# Side-chain swaps in a minibinder against a DUF317 domain-containing protein

The target is a DUF317 domain-containing protein from Rhodothermales.

Target sequence: MPAAPADLSLDYRWSAGSMPPPHHYAVRIRLDADGAEVALRPGYAGADTPTWTVPLTPTAFDRETLVTALREAGLFEADWTPRRPRHIGGSGWTLRVTAEGRSVSVPRDAVAEAGDPAAVETAVRALVPDAVWADLRARRQAFIAAPG

Starting binder sequence: GLSKKEKEQILEVFKILARENGGEDLTEKEADAIIKFFEENKPPGQPITPDYIYPHANKVDKYLDKHPELYN

Here is the predicted structure of the unmutated complex.
Amino acid sequence: MPAAPADLSLDYRWSAGSMPPPHHYAVRIRLDADGAEVALRPGYAGADTPTWTVPLTPTAFDRETLVTALREAGLFEADWTPRRPRHIGGSGWTLRVTAEGRSVSVPRDAVAEAGDPAAVETAVRALVPDAVWADLRARRQAFIAAPG
Amino acid sequence: GLSKKEKEQILEVFKILARENGGEDLTEKEADAIIKFFEENKPPGQPITPDYIYPHANKVDKYLDKHPELYN
């Protein structure tokens, strides 16, 4: 069996830009040794805003592919620092990864000399099959269209 | 100028946005700079509402990029 690090874990959080309700939404992708999931919240956080969670079943090959892509993007070698001043209004993401006894955090709108943030985000989002993205988008569109 | 209610609404929206973006709470310097932006850019004769505030956050970001003195 091809080995991904046994301690591989990941927490990716993305939010849409500063749109008035109901157009804002947020996405979270999580992975650990026991499994993975993607969640979509169709609005700003609050007691009445639902979260839709879809379990994912990444294979051993998917996990190895993810780690290879993150390594090639410079995740583990770059010095990820926050942008100053921070941007509040745009879409953005954060990431925390643990692998091989190391934890790396990528702050929102991070800058890095030896890293490629776009490649990091692409690698993480590739955990979610296209059909799952399509289902979540359709569910969000129905939620926006619902009365009230 | 901005009314007290308008300032409160601006800051309420920006506090929500700062927290949503995985971020730190809104700092006092950020709050002051945000209010300054809206004071300088308020359309005459029209109240500022959340529907106006949310889309202007990107312009606030650009304003802060151009005015580093507000953070020094």
């Amino acid at each position: 069996m091809p080995a991904a690090p046994a301690d591989l874990s990941l927490d990716y959080r993305w939010s849409a830009g500063s749109m008035p309700p109901p157009h804002h939404y947020a996405v979270r992708i999580r992975l650990d040794a026991d499994g993975a999931e993607v969640a979509l919240r169709p609005g700003y956080a609050g007691a009445d805003t639902p979260t839709w969670t879809v379990p994912l079943t990444p294979t051993a090959f998917d996990r190895e592919t993810l780690v290879t892509a993150l390594r090639e993007a410079g995740l583990f070698e770059a010095d990820w620092t926050p942008r100053r001043p921070r941007h509040i209004g745009g879409s953005g993401w954060t990431l925390r990864v643990t692998a091989e006894g190391r934890s790396v955090s990528v702050p929102r709108d991070a800058v890095a000399e030896a890293g490629d943030p776009a490649a990091v985000e692409t690698a993480v989002r590739a955990l979610v099959p296209d059909a799952v993205w399509a289902d979540l988008r359709a569910r969000r569109q129905a939620f926006i269209a619902a009365p009230g | 100028g901005l009314s007290k209610k308008e300032k409160e609404q601006i800051l309420e929206v920006f506090k929500i946005l700062a927290r949503e973006n995985g971020g730190e709470d809104l700092t006092e310097k950020e709050a002051d700079a945000i209010i300054k932006f809206f004071e300088e850019n308020k359309p005459p004769g029209q109240p500022i509402t959340p529907d106006y505030i949310y889309p202007h956050a990107n312009k606030v970001d650009k304003y802060l990029d151009k005015h580093p003195e507000l953070y020094n």

Every structure and outcome below reflects how a predictive model sees the interface, and none comes from an experiment.

## E20I

Glu20, in binder helix 1, forms a salt bridge with target Arg41, hydrogen bonds to His24 and the Ala45 backbone, and rests against His24 and Tyr44. With isoleucine in its place, the variant ranks far lower than the starting design, which remains the incumbent. The model cannot place this binder with confidence. A hydrocarbon side chain supplies neither charge nor hydrogen bonds, and the site probably depends on them.

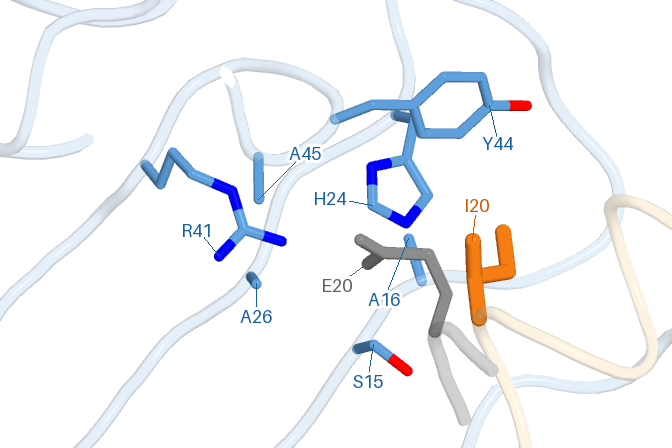
E20I near target His24, Arg41, Tyr44 and Ala45, with the old side chain in gray, the new one in orange and target residues in blue. In every panel, a dashed line is a polar contact in that particular model; the text counts only contacts that most of the models share.

## P55R and Y71F

Binder Pro55, in helix 3, only grazes target Ser18, while Tyr71, in the C-terminal loop, lies against target Pro85. The calculation favors the paired swaps, and both are carried forward. Arg55 reaches target Pro20, and Phe71 keeps the Pro85 contact without a hydroxyl group. Elsewhere, binder Asp61 gains a hydrogen bond to the target's Gly90 backbone. The added reach at 55 may help, but the two contributions cannot be separated.

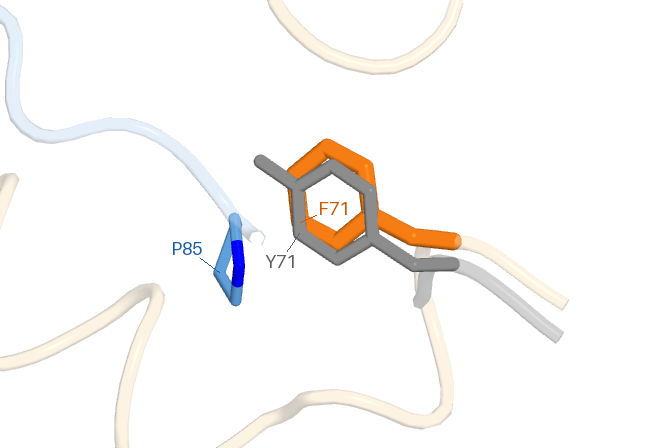
Y71F beside target Pro85.

## F14L

Phe14 of binder helix 1 packs against target Ile88. Exchanging it for leucine is predicted to destabilize the complex substantially, so phenylalanine stays. Leu14 hardly reaches Ile88, and binder Asp65 loses its contacts with target Arg83 and His87. Although binder Leu17 now touches Ile88, the larger aromatic side chain appears necessary to support this target loop.

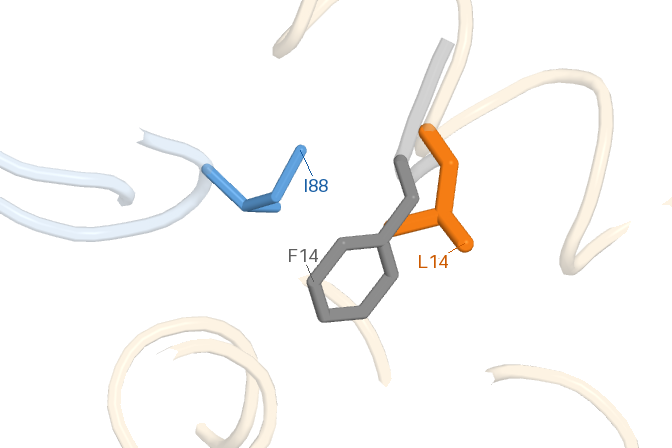
F14L beside target Ile88.

## L64A

Leu64, in binder helix 3, contacts target Pro85. The alanine variant ranks higher and becomes the incumbent. Ala64 still touches Pro85, binder Asp61 now packs against target Gly89, and binder Glu24 pairs with target Arg84, although Glu20 loses its Tyr44 and Ala45 contacts. A methyl group may be enough here, leaving the target loop more room to settle against the helix.

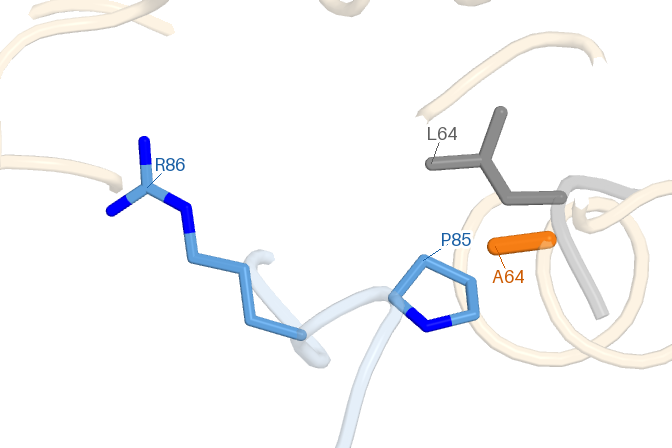
L64A near target Pro85 and Arg86.

## I16V and D65Q

In binder helix 1, Ile16 leans on target Tyr44. In helix 3, Asp65 makes a salt bridge with target Arg83 and a hydrogen bond to His87. The variant carrying both swaps is disfavored, and neither is kept. Val16 still meets Tyr44 and Gln65 still bonds to His87, but the salt bridge is gone. Either the missing charge or the smaller hydrophobic side chain could be responsible.

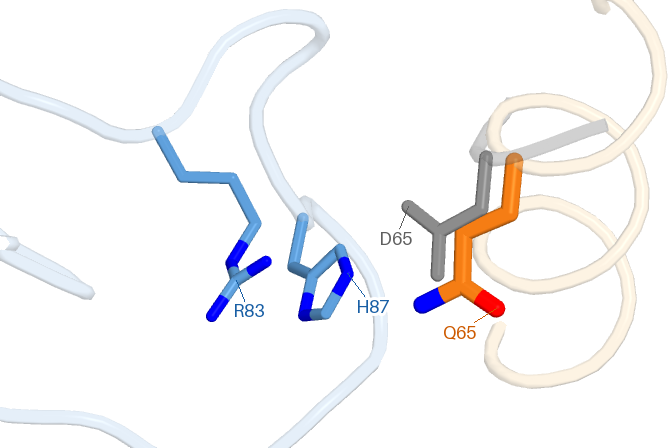
D65Q near target Arg83 and His87.

## N21H and N72D

Asn21 of binder helix 1 hydrogen bonds to target Ser15, and the binder's last residue, Asn72, touches target Pro85. Making both swaps leaves the ranking essentially unchanged, and the incumbent stands. His21 retains the Ser15 bond, adds bonds to Arg108 and the Ile88 backbone, and packs against both residues. Asp72 stays on Pro85. The extra contacts bring no net benefit, possibly because they are offset by losses such as the salt bridge from binder Glu24 to target Arg84.

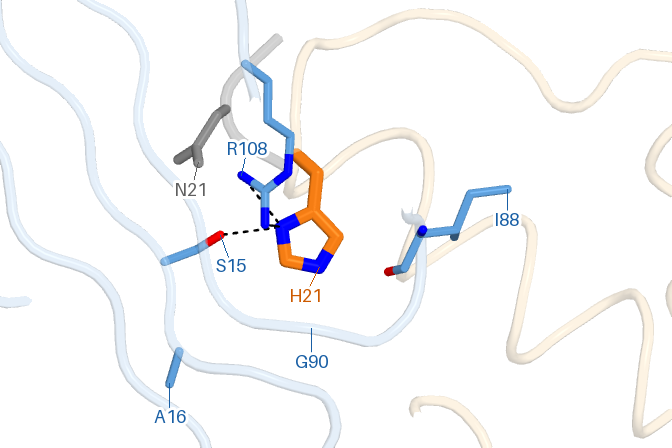
N21H near target Ser15, Ile88 and Arg108, with the old binder superimposed on the new pose.

## A57I

Ala57, in binder helix 3, sits just within reach of target Ser18 and Gly89. Isoleucine here ranks far below the incumbent and is dropped. It packs against Ser18, but binder Tyr54 loses its backbone hydrogen bond to that residue and its contact with Met19, while Arg55 leaves target Pro20. The branched side chain probably wedges helix 3 away from this loop.

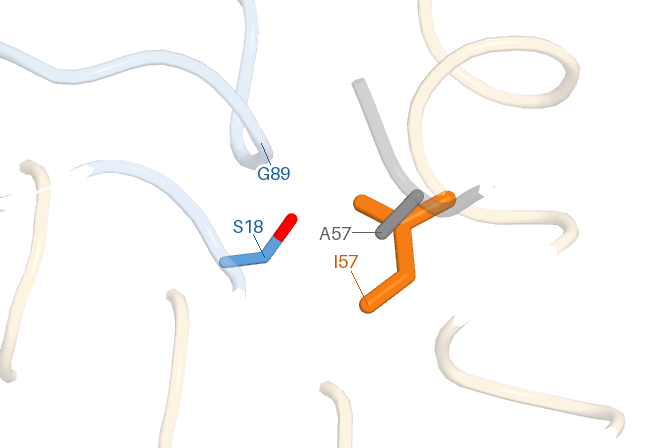
A57I near target Ser18 and Gly89.

## F71L

Binder Phe71 lies against target Pro85. The calculation disfavors a swap to leucine, and Phe71 is retained. Leu71 still touches the proline, but binder Ala64 no longer does, and Asp61 slips off target Gly89. Aromatic faces stack well on proline rings, so phenylalanine may hold this loop more steadily than an aliphatic side chain.

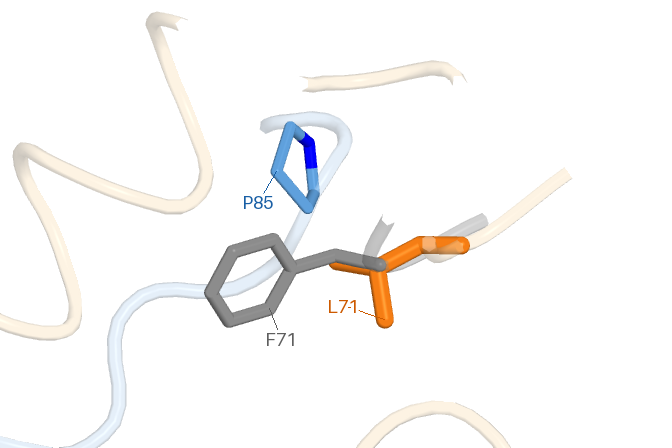
F71L beside target Pro85.

## N72A

Asn72, at the binder's C terminus, also touches target Pro85. The alanine variant ranks about level with the incumbent and is not adopted. Ala72 has no persistent target contact, and the salt bridge between binder Glu24 and target Arg84 again disappears. Both interactions seem dispensable, consistent with the earlier neutral variant containing Asp72.

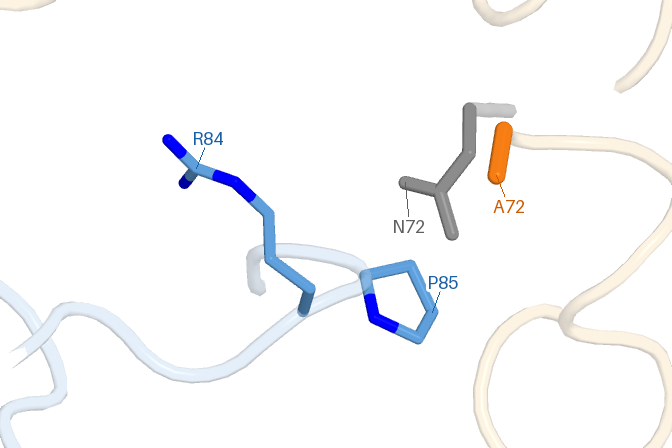
N72A near target Arg84 and Pro85.

## D61Y

Asp61, in binder helix 3, hydrogen bonds to the backbone of target Ile88, Gly89 and Gly90, and packs against His87 and Gly89. Tyrosine at this position is strongly disfavored, leaving the incumbent in place. No reliable binding pose emerges. A compact carboxylate can accept bonds from several consecutive backbone NH groups, an arrangement that a bulky phenol is unlikely to reproduce.

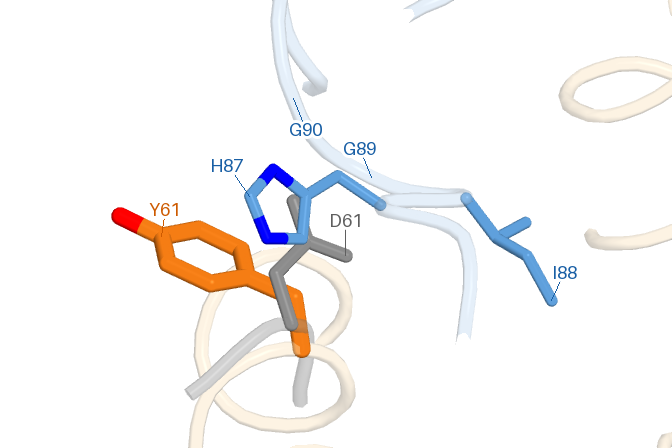
D61Y beside target His87, Ile88, Gly89 and Gly90.

## D61A

The same binder aspartate, with its bonds to the target backbone from Ile88 to Gly90, is next shortened to alanine. This variant also ranks far lower and is discarded. Again the model finds no convincing pose. Since alanine should cause no crowding, the loss of the hydrogen bonds is a likely cause common to both swaps.

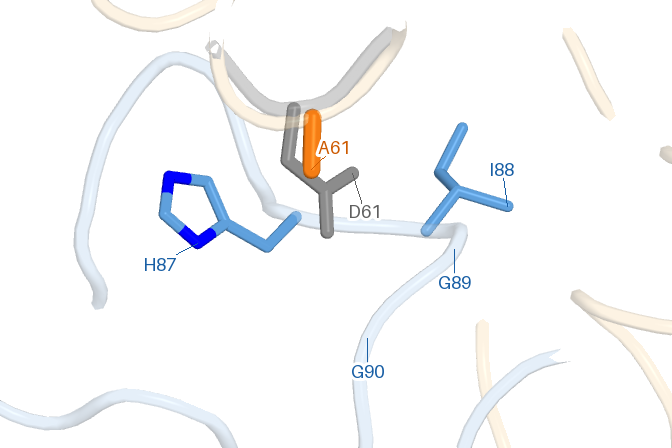
D61A beside target His87 through Gly90, with the variant superimposed on the earlier design's pose.

## G22F

Gly22, at the end of binder helix 1, makes no lasting contact with the target. Introducing phenylalanine is predicted to stabilize the complex, and this variant takes over as the incumbent. The ring packs against target Arg86, His87, Ile88 and Arg108, while neighboring binder Asn21 gains hydrogen bonds to Arg108 and the Ile88 backbone. Binder Glu24 gives up its Arg84 salt bridge and its backbone bond to Arg86. The ring probably fills an unused space, where arginine side chains offer good partners for an aromatic face.

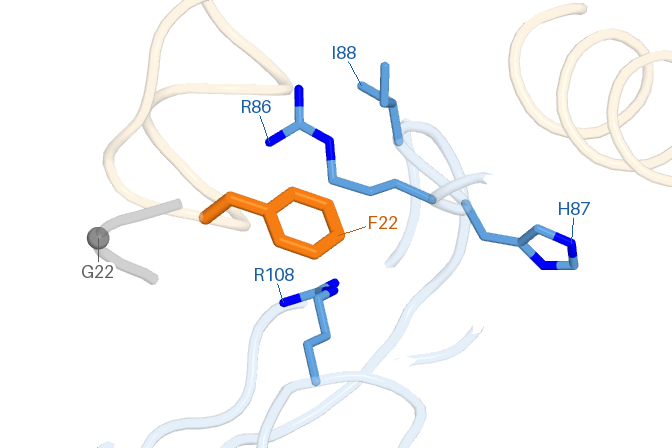
G22F among target Arg86, His87, Ile88 and Arg108, with the old binder superimposed on the new pose.

## D51Q and A64I

Two residues of binder helix 3 change together: Asp51, which touches target Pro20, and Ala64, which touches target Pro85. The pair ranks lower, so both swaps are set aside. Each new side chain keeps its proline contact, but binder Pro68 and Asn72 lose theirs with Pro85. Bulk at 64 may displace the binder's tail, in keeping with the earlier preference for alanine over leucine, though Gln51 could also contribute.

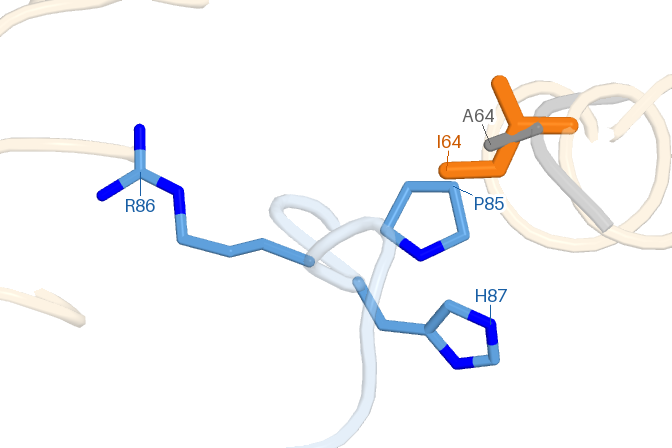
A64I near target Pro85, Arg86 and His87.

## L17A and E24Y

Leu17 of binder helix 1 packs against target Ser18 and Tyr44, and Glu24, in the following loop, now forms a salt bridge with target Arg86. Together the swaps are predicted to destabilize the complex severely, and the incumbent is kept. Ala17 only brushes Ser18 and Ile88, while Tyr24 hydrogen bonds to Arg86 and packs against it. Binder Tyr54 loses its Ser18 hydrogen bond and its contacts with Pro21 and Tyr44. A cavity left at 17 could explain this disturbance, but the lost charge at 24 cannot be excluded.

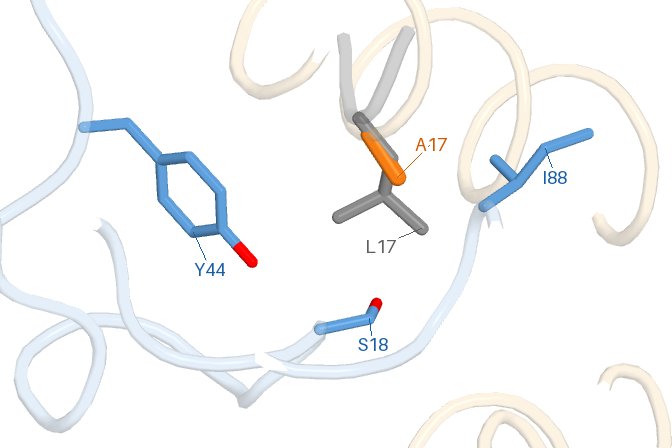
L17A near target Ser18, Tyr44 and Ile88.

## L17F and Y54W

Binder Leu17, on target Ser18 and Tyr44, is enlarged along with Tyr54 of helix 3. That tyrosine bonds to Ser18 through its backbone and packs against Met19, Pro20, Pro21 and Tyr44. The calculation prefers the incumbent to this variant. Phe17 additionally reaches target Ile88 and Gly89, and Trp54 preserves the packing but not the hydrogen bond. Binder Phe14 comes off Ile88, and Arg55 off Pro20. The two larger rings may crowd the interface, although neither is tested alone.

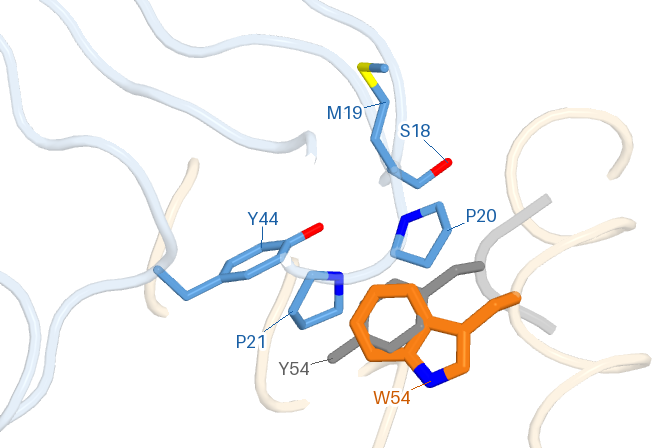
Y54W near target Ser18, Met19, Pro20, Pro21 and Tyr44.

## D61Q

Binder Asp61, still bonded to the backbone of target Ile88, Gly89 and Gly90, is replaced by glutamine. The variant ranks lower and is not retained, though the drop is smaller than with tyrosine or alanine. Gln61 touches His87 but makes none of the backbone bonds. Polarity alone appears insufficient, and the loop probably needs aspartate's short reach, its charge, or both.

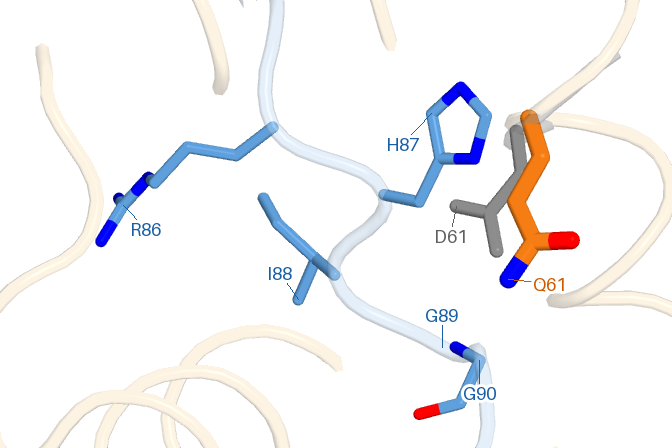
D61Q beside target Arg86 through Gly90.

## The final design and what the target favors

The best design carries P55R, Y71F, L64A and G22F. It ranks far higher than the starting binder, and its interface is predicted with confidence.

Final binder sequence: GLSKKEKEQILEVFKILARENFGEDLTEKEADAIIKFFEENKPPGQPITPDYIYRHANKVDKYADKHPELFN

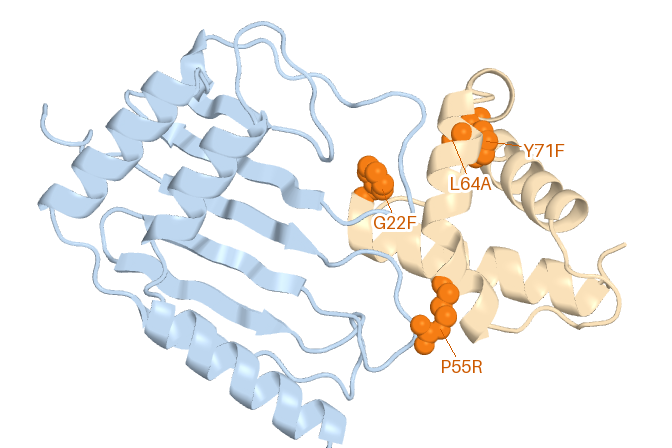
The final complex, with the target in pale blue, the binder in pale orange and the side chains that differ from the start as orange spheres.

The predictions favor two acidic anchors on the binder: Asp61 against the target backbone from Ile88 to Gly90, and Glu20 beside target Arg41 and His24. They also favor aromatic side chains along the target loop from Pro85 to Ile88, with Phe14 on Ile88, Phe71 on Pro85, and Phe22 between that loop and Arg108. Binder positions 57 and 64 are best kept small, with alanine preferred at both.

Paired swaps give weaker support for keeping binder Leu17 and Tyr54 against target Ser18 and Tyr44, Arg55 on Pro20, and an acid at 65. Position 72 appears tolerant. The changes to avoid are removing either anchor, trading Phe14 or Phe71 for leucine, and adding bulk where helix 3 runs close to the target's loops, since a new contact there can cost several existing ones.